User: The target is a thioredoxin-dependent peroxiredoxin from Devosia: MTQLKIGDIAPDFTLPRDDGSTVTLSALRGQPVVIFFYPEDDSGGCTDENREFSELAADFANRDAALIGISPDDLDKHRKFRAKYGLTVPLVADPEHKAIAGFGLWQLKKLYGREFMGLVRTSFIIGADGRVAAIVRATRIKGHAAKMLEALDGVLSGGAGKARKGGSR

The starting nanobody, numbered sequentially along its chain, is: QVQLVESGGGLVRPGGSLRLSCAASGSISRFNGMGWYRQAPGKQRELVARISRSGRTNYADSVKGRFTISRDNAKNAVYLQMNSLKPEDTAVYYCNAVRLAALLRTYWGQGTQVTVSS

Modelled complex:
Amino acid sequence: MTQLKIGDIAPDFTLPRDDGSTVTLSALRGQPVVIFFYPEDDSGGCTDENREFSELAADFANRDAALIGISPDDLDKHRKFRAKYGLTVPLVADPEHKAIAGFGLWQLKKLYGREFMGLVRTSFIIGADGRVAAIVRATRIKGHAAKMLEALDGVLSGGAGKARKGGSR
Amino acid sequence: QVQLVESGGGLVRPGGSLRLSCAASGSISRFNGMGWYRQAPGKQRELVARISRSGRTNYADSVKGRFTISRDNAKNAVYLQMNSLKPEDTAVYYCNAVRLAALLRTYWGQGTQVTVSS
């Protein structure tokens, strides 16, 4: 399994979103794209994360950055999730793990002696050129959306530096 | 709903020039970016050029120095001046617009054929 590194061309995908349209990553060239991958709709942490990104959605848009959330949940779950919490971030369905696996986030995990495949919660900034500009592991959910906004500002002000990560201050 | 209509495609000899136009049915000042993609038979659609609301441009490496993108907010149009055309520029060219406010929205035109051939 190949891990993405800063500077790599991000794998393309075309996936459905909760409003009935599709998102194609390569169709978003010319502006930054912020992608947050999360394991499950309507779980405590993932709900907080999506609500925090929704609260900041205008701030990402003001920086001319696209913002999308991707999880393995299907469209019906995404629609219910959006309606329940009033979310304002595009929710992209990846039940076959196309983008999740392409970004190297579908990994073998071991818990209590059991092995299973699972999503590693990670967020990316893809630069206007389609290359990975930042990779931020979401170790704390609270404040992660704000951390991604800071990382975006860092990418925009200094360009894509290999040593730069979200929350580097 | 915004509609994008391309024009200006056609047949041209290598080394020639074409100017593509993309007319929008509504104000383009609300788009965060507009641009041109192209797709040759059997290939994936690729970015050619994009211009942001602030005027920042991005070009594919294969067209830098030969193509120039511009926008005219008063005319609700985006233009692509294509100079020094090569056979590998042959493709359907699509106008694209992106609106990021509230929710991500993308808009596509129907495309215009550009053929560069002897």
């Amino acid at each position: 399994m190949t891990q993405l590194k800063i500077g790599d061309i991000a794998p393309d995908f075309t996936l459905p979103r909760d409003d009935g349209s599709t998102v194609t990553l390569s169709a978003l060239r010319g502006q930054p794209v912020v992608i947050f991958f999360y394991p499950e709709d309507d779980s405590g942490g993932c709900t907080d994360e999506n609500r925090e990104f929704s609260e900041l959605a205008a701030d990402f848009a003001n920086r001319d950055a696209a913002l999308i959330g991707i999880s393995p949940d299907d469209l019906d779950k995404h629609r219910k999730f959006r309606a329940k919490y009033g979310l304002t971030v595009p929710l992209v369905a990846d039940p076959e793990h196309k983008a999740i696996a392409g970004f190297g986030l579908w990994q073998l995990k071991k818990l209590y002696g059991r092995e299973f495949m699972g999503l590693v919660r990670t967020s990316f900034i893809i630069g206007a050129d389609g290359r990975v500009a930042a990779i931020v592991r979401a170790t704390r959910i609270k404040g992660h959306a704000a951390k991604m906004l800071e990382a975006l500002d860092g990418v925009l002000s200094g360009g894509a530096g290999k040593a730069r990560k979200g929350g580097s201050r | 709903q915004v509609q994008l209509v391309e024009s200006g495609g056609g047949l041209v000899r290598p080394g020639g020039s074409l100017r593509l136009s993309c007319a929008a049915s509504g104000s383009i000042s609300r788009f965060n970016g507009m641009g041109w993609y192209r797709q040759a038979p059997g290939k994936q659609r690729e970015l050619v050029a994009r211009i942001s609301r602030s005027g920042r441009t991005n070009y594919a490496d294969s067209v830098k120095g030969r193509f120039t993108i511009s926008r005219d907010n008063a005319k609700n149009a985006v233009y692509l001046q294509m100079n020094s055309l090569k056979p590998e520029d042959t493709a359907v060219y699509y106008c694209n617009a992106v609106r990021l406010a509230a929710l991500l929205r993308t808009y596509w035109g129907q495309g215009t054929q550009v053929t560069v051939s002897s």

Where do they meet?

Reply: The nanobody's framework and CDR2 meet target Ala27 to Gly30, CDR1 and CDR2 reach Asp64, and CDR3 spans Ala61 to Ala66, Arg17, Asp19 and Thr88 to Pro90. All structures and binding changes here are computed predictions, not measurements. Each trial mutates the parent, the best nanobody so far.

User: Which way does Asn58→Glu in CDR2 shift affinity?

Reply: Downward, by prediction. Asn58 only grazes target Gly30 and Ala128, and the variant cannot be placed reliably. A negative charge may be unwelcome near target Asp129.

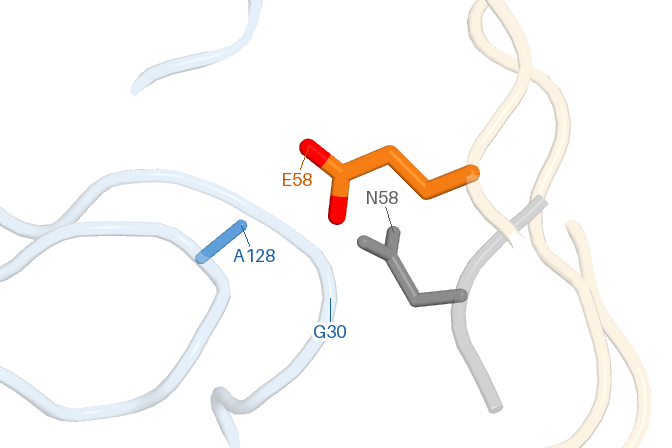
Asn58→Glu near target Gly30 and Ala128, with the old side chain gray, the new one orange and target residues blue. These views use one predicted model apiece and draw its polar contacts as dashes; only those that persist from model to model count as bonds in the text.

User: Would the nanobody bind better or worse after Asn96→Pro, at the base of CDR3?

Reply: Far worse, the prediction says. Asn96 has no lasting target contact, yet the variant's position becomes uncertain. Proline restricts the backbone and cannot donate a hydrogen bond, so it may distort the loop's support.

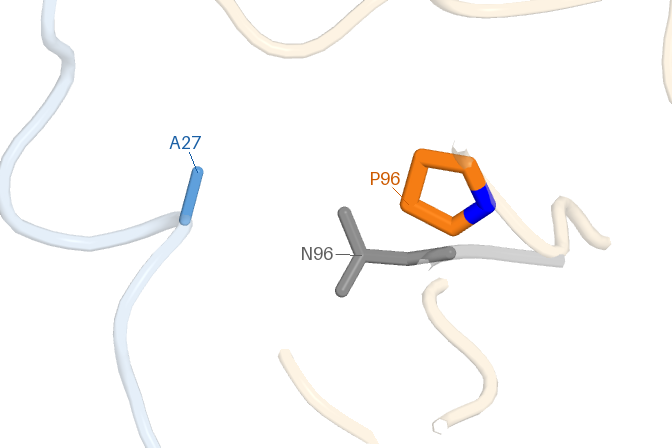
Asn96→Pro laid onto the parent's pose, with target Ala27.

User: Is Leu100→Ile in CDR3 expected to enhance or reduce affinity?

Reply: It is expected to do neither. Both isomers rest against target Ala61, Asp64, Ala65 and Ala66. Nanobody Val98 and Leu104 gain contact with target Leu28 and Ala66, respectively, without evident benefit. Leu100 stays.

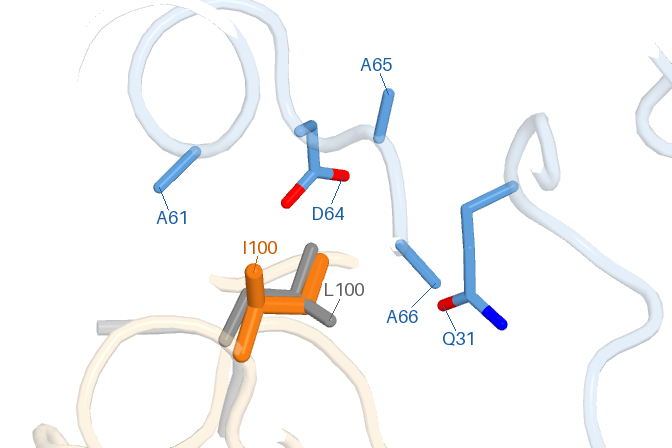
Leu100→Ile among target Gln31, Ala61, Asp64, Ala65 and Ala66.

User: How does affinity move with Arg105→Asp in CDR3?

Reply: It likely drops. Arg105 forms a salt bridge with target Asp19, and the variant has no dependable binding position. Reversing the charge presumably turns attraction into repulsion.

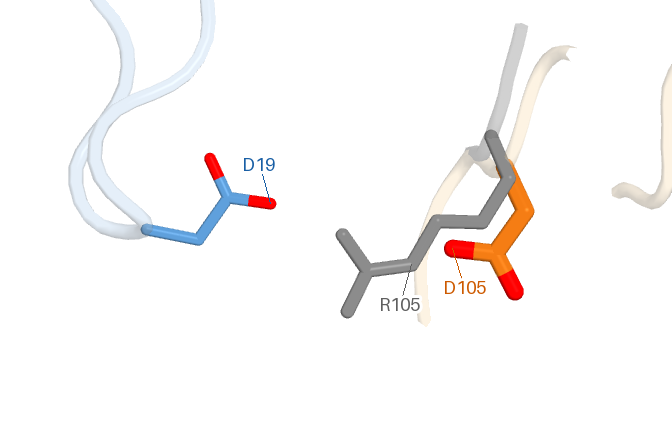
Arg105→Asp beside target Asp19.

User: Is binding better or worse with Asn58→Leu/Leu100→Phe/Leu104→Trp?

Reply: Worse, as modelled, with no clear docking arrangement. In the parent, Asn58 skims the target, Leu100 occupies the alanine-rich patch, and Leu104 touches target Leu28 while its backbone hydrogen-bonds to Arg17. The rings may crowd CDR3, but no single mutation can be blamed.

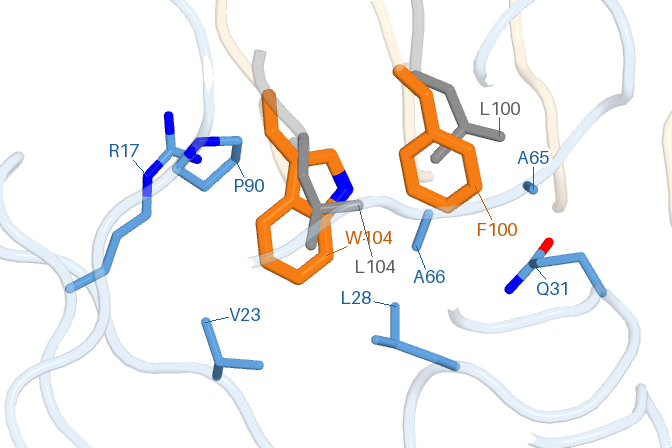
Leu100→Phe and Leu104→Trp with target Arg17, Val23, Leu28, Ala65, Ala66 and Pro90.

User: Should Leu100→Tyr alone enhance or reduce affinity?

Reply: A large reduction is expected, and the pose is no longer trustworthy. Since leucine and isoleucine both fit against target Ala61 to Ala66, that patch probably prefers a medium aliphatic side chain to a bulky ring.

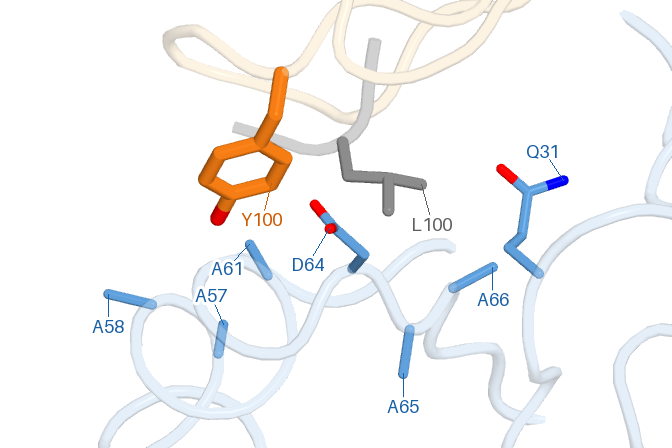
Leu100→Tyr laid onto the parent's pose, near target Ala61, Asp64, Ala65 and Ala66.

User: Which direction does Arg50→Ser in CDR2 take affinity?

Reply: Neither; it is likely unchanged. Serine loses arginine's hydrogen bond to the backbone of target Arg29 but still contacts Gly30, so that bond seems dispensable. The parent keeps Arg50.

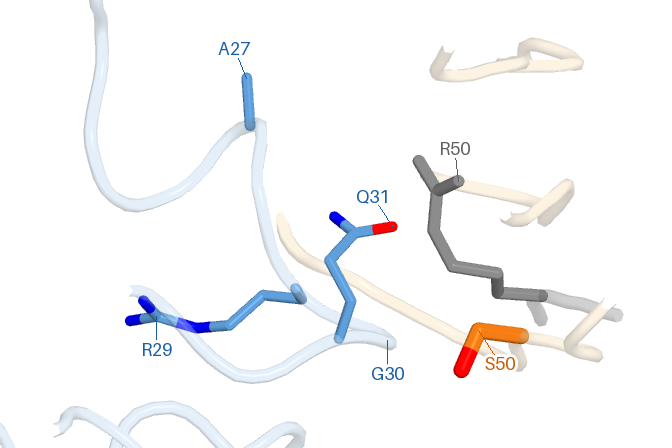
Arg50→Ser beside target Ala27, Arg29, Gly30 and Gln31.

User: Would Arg50→Asp bind better or worse?

Reply: Much worse, by prediction, with no convincing placement. Serine is tolerated, so losing arginine cannot be the whole explanation. Aspartate may put a negative charge against the target's backbone carbonyls around Arg29.

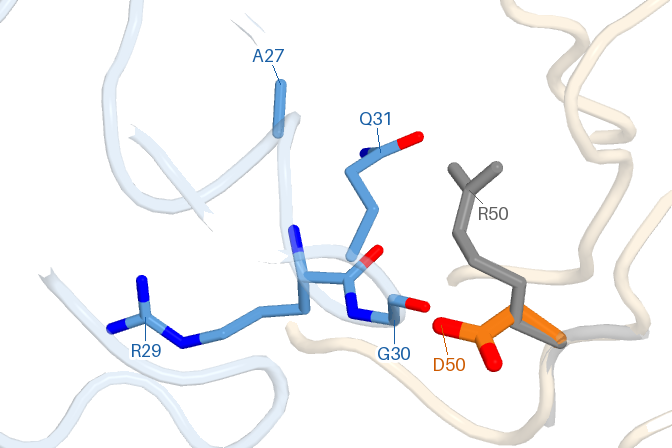
Arg50→Asp laid onto the parent's pose, near target Ala27, Arg29, Gly30 and Gln31.

User: Is Leu103→Asp in CDR3 enhancing or reducing?

Reply: It is expected to be strongly reducing. Leu103 lies against target Thr88, Val89 and Pro90, whereas the variant's pose is unresolved. Burying a charge on that largely nonpolar stretch is probably costly.

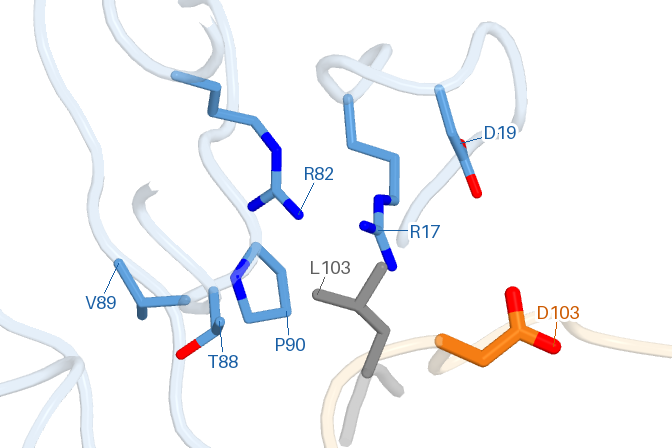
Leu103→Asp near target Asp19, Thr88, Val89 and Pro90.

User: Which way does Leu103→Gly shift affinity?

Reply: Upward; affinity likely rises, and this becomes the parent. Glycine only brushes target Thr88 and Pro90, so contacts do not explain the gain. It may let CDR3 settle more comfortably, which would suggest that aspartate's problem is its charge rather than the missing leucine.

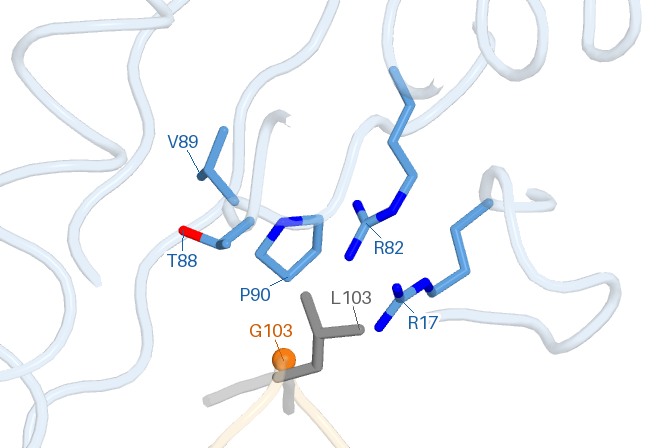
Leu103→Gly near target Thr88, Val89 and Pro90.

User: Would binding be better or worse after Ser52→Thr/Asn58→Phe in CDR2 together with Thr106→Glu in CDR3?

Reply: Better, in the prediction, and all three carry forward. Thr52 presses against target Asp64, which serine only grazes. Phe58 extends asparagine's contact with Gly30 to Ala128 and Asp129. Glu106 lightly touches Thr22 and Ala27 as well as threonine's neighbour, Leu28. Nanobody Arg50 also regains its bond to the Arg29 backbone. Fuller packing may help, but the credit cannot be divided.

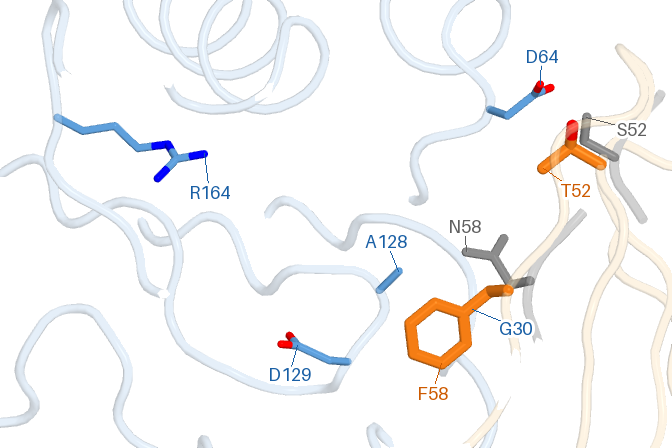
Asn58→Phe and Ser52→Thr with target Gly30, Asp64, Ala128 and Asp129.

User: Does Arg53→Ser in CDR2 enhance or reduce affinity?

Reply: It is expected to reduce it, so Arg53 stays. In this parent the arginine only skims target Ala61, Asn62 and Asp64, while serine hydrogen-bonds to Asp64. The contacts do not account for the loss, though longer-range attraction between arginine and aspartate might.

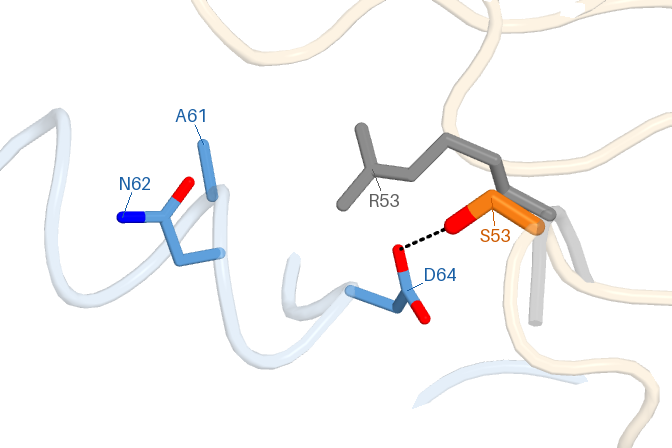
Arg53→Ser near target Ala61, Asn62 and Asp64.

User: Where does affinity go with Asn32→Ala/Phe58→Met/Asn96→Asp?

Reply: It likely falls sharply. In CDR1, Ala32 still touches target Asp64 but loses asparagine's hydrogen bonds to it and to the Ala61 backbone. Met58 keeps Ala128 and Asp129 but loses Gly30, and Asp96 gains only a faint contact with Ala27. Any of these mutations could contribute.

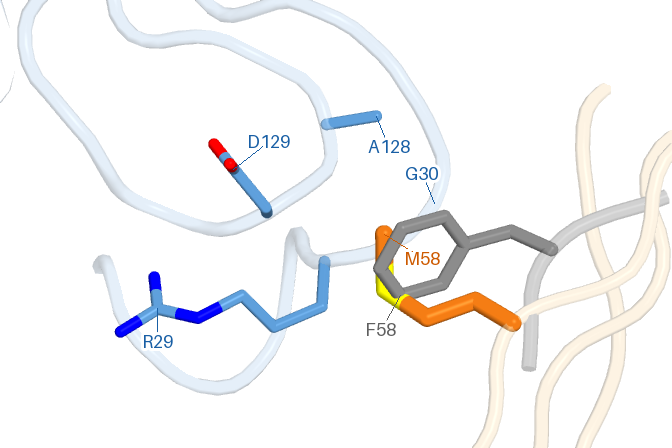
Phe58→Met with target Arg29, Gly30, Ala128 and Asp129.

User: Is binding better or worse with Phe58→Ser alone?

Reply: Far worse, as computed. The ring covers target Gly30, Ala128 and Asp129, whereas serine scarcely reaches the first two. New contact between nanobody Val98 and target Gln31 does not compensate. Phenylalanine's broad face appears important here.

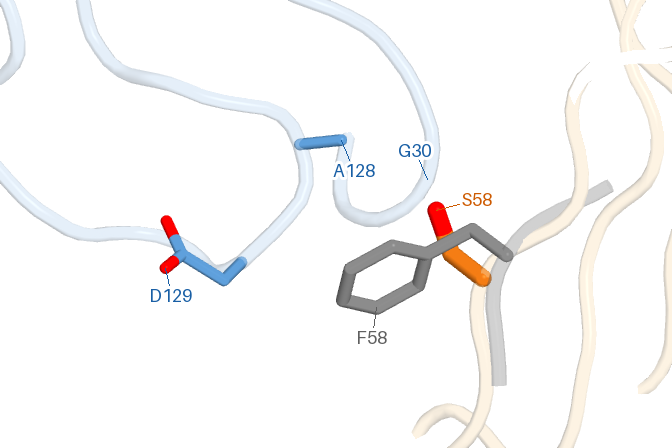
Phe58→Ser beside target Gly30, Ala128 and Asp129.

User: Is Val98→Ile in CDR3 enhancing or reducing?

Reply: It is expected to be enhancing, and it is kept. Valine just brushes target Gln31, while the longer isoleucine nestles against Leu28, plausibly improving hydrophobic packing. Nanobody Arg56 also gains a hydrogen bond to the backbone of target Leu156.

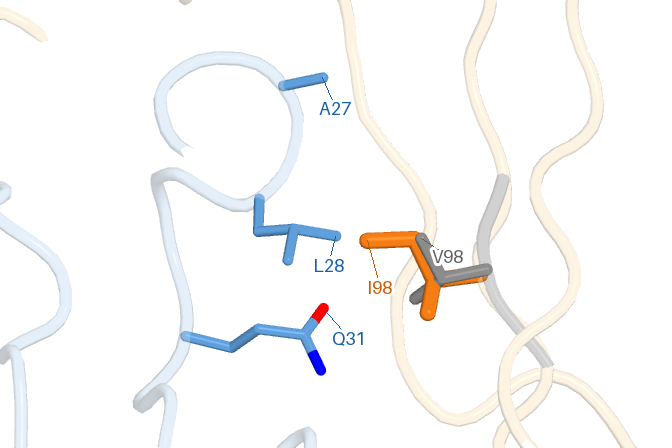
Val98→Ile near target Ala27, Leu28 and Gln31.

User: Which design is best overall?

Reply: The one carrying Ser52→Thr/Asn58→Phe/Val98→Ile/Leu103→Gly/Thr106→Glu, which has a confidently modelled interface and is predicted to bind far better than the start.

Its sequence is: QVQLVESGGGLVRPGGSLRLSCAASGSISRFNGMGWYRQAPGKQRELVARITRSGRTFYADSVKGRFTISRDNAKNAVYLQMNSLKPEDTAVYYCNAIRLAAGLREYWGQGTQVTVSS

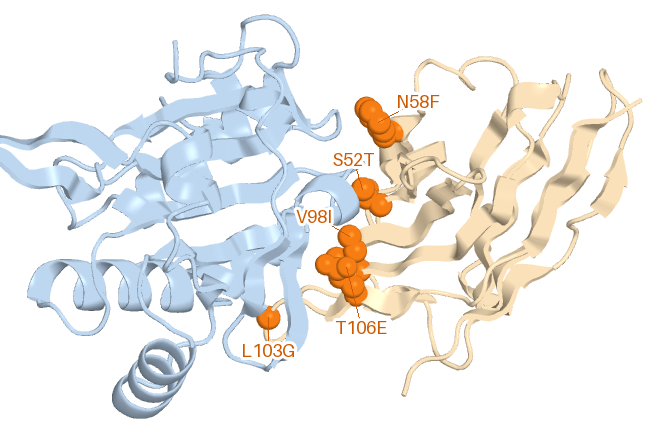
The final complex, with the target pale blue, the nanobody pale orange and side chains that differ from the start as orange spheres.

User: What does this target want from a binder?

Reply: The predictions favor snug nonpolar packing: phenylalanine at nanobody position 58 across target Gly30, Ala128 and Asp129, isoleucine at 98 against Leu28, and leucine or isoleucine at 100 on the alanine-rich patch. At 103 they prefer glycine to leucine.

They also favor arginine at 53 and 105, near target Asp64 and Asp19, while 50 accepts arginine or serine. Nanobody Asn32 and Ser54 hydrogen-bond to Asp64, Tyr37 to the backbone around Ala27, and the Leu104 backbone to Arg17, although none is tested alone.

The changes to avoid, by prediction, are acidic residues at 50, 58, 103 and 105, serine at 53 or 58, proline at 96, and a bulky ring such as tyrosine at 100.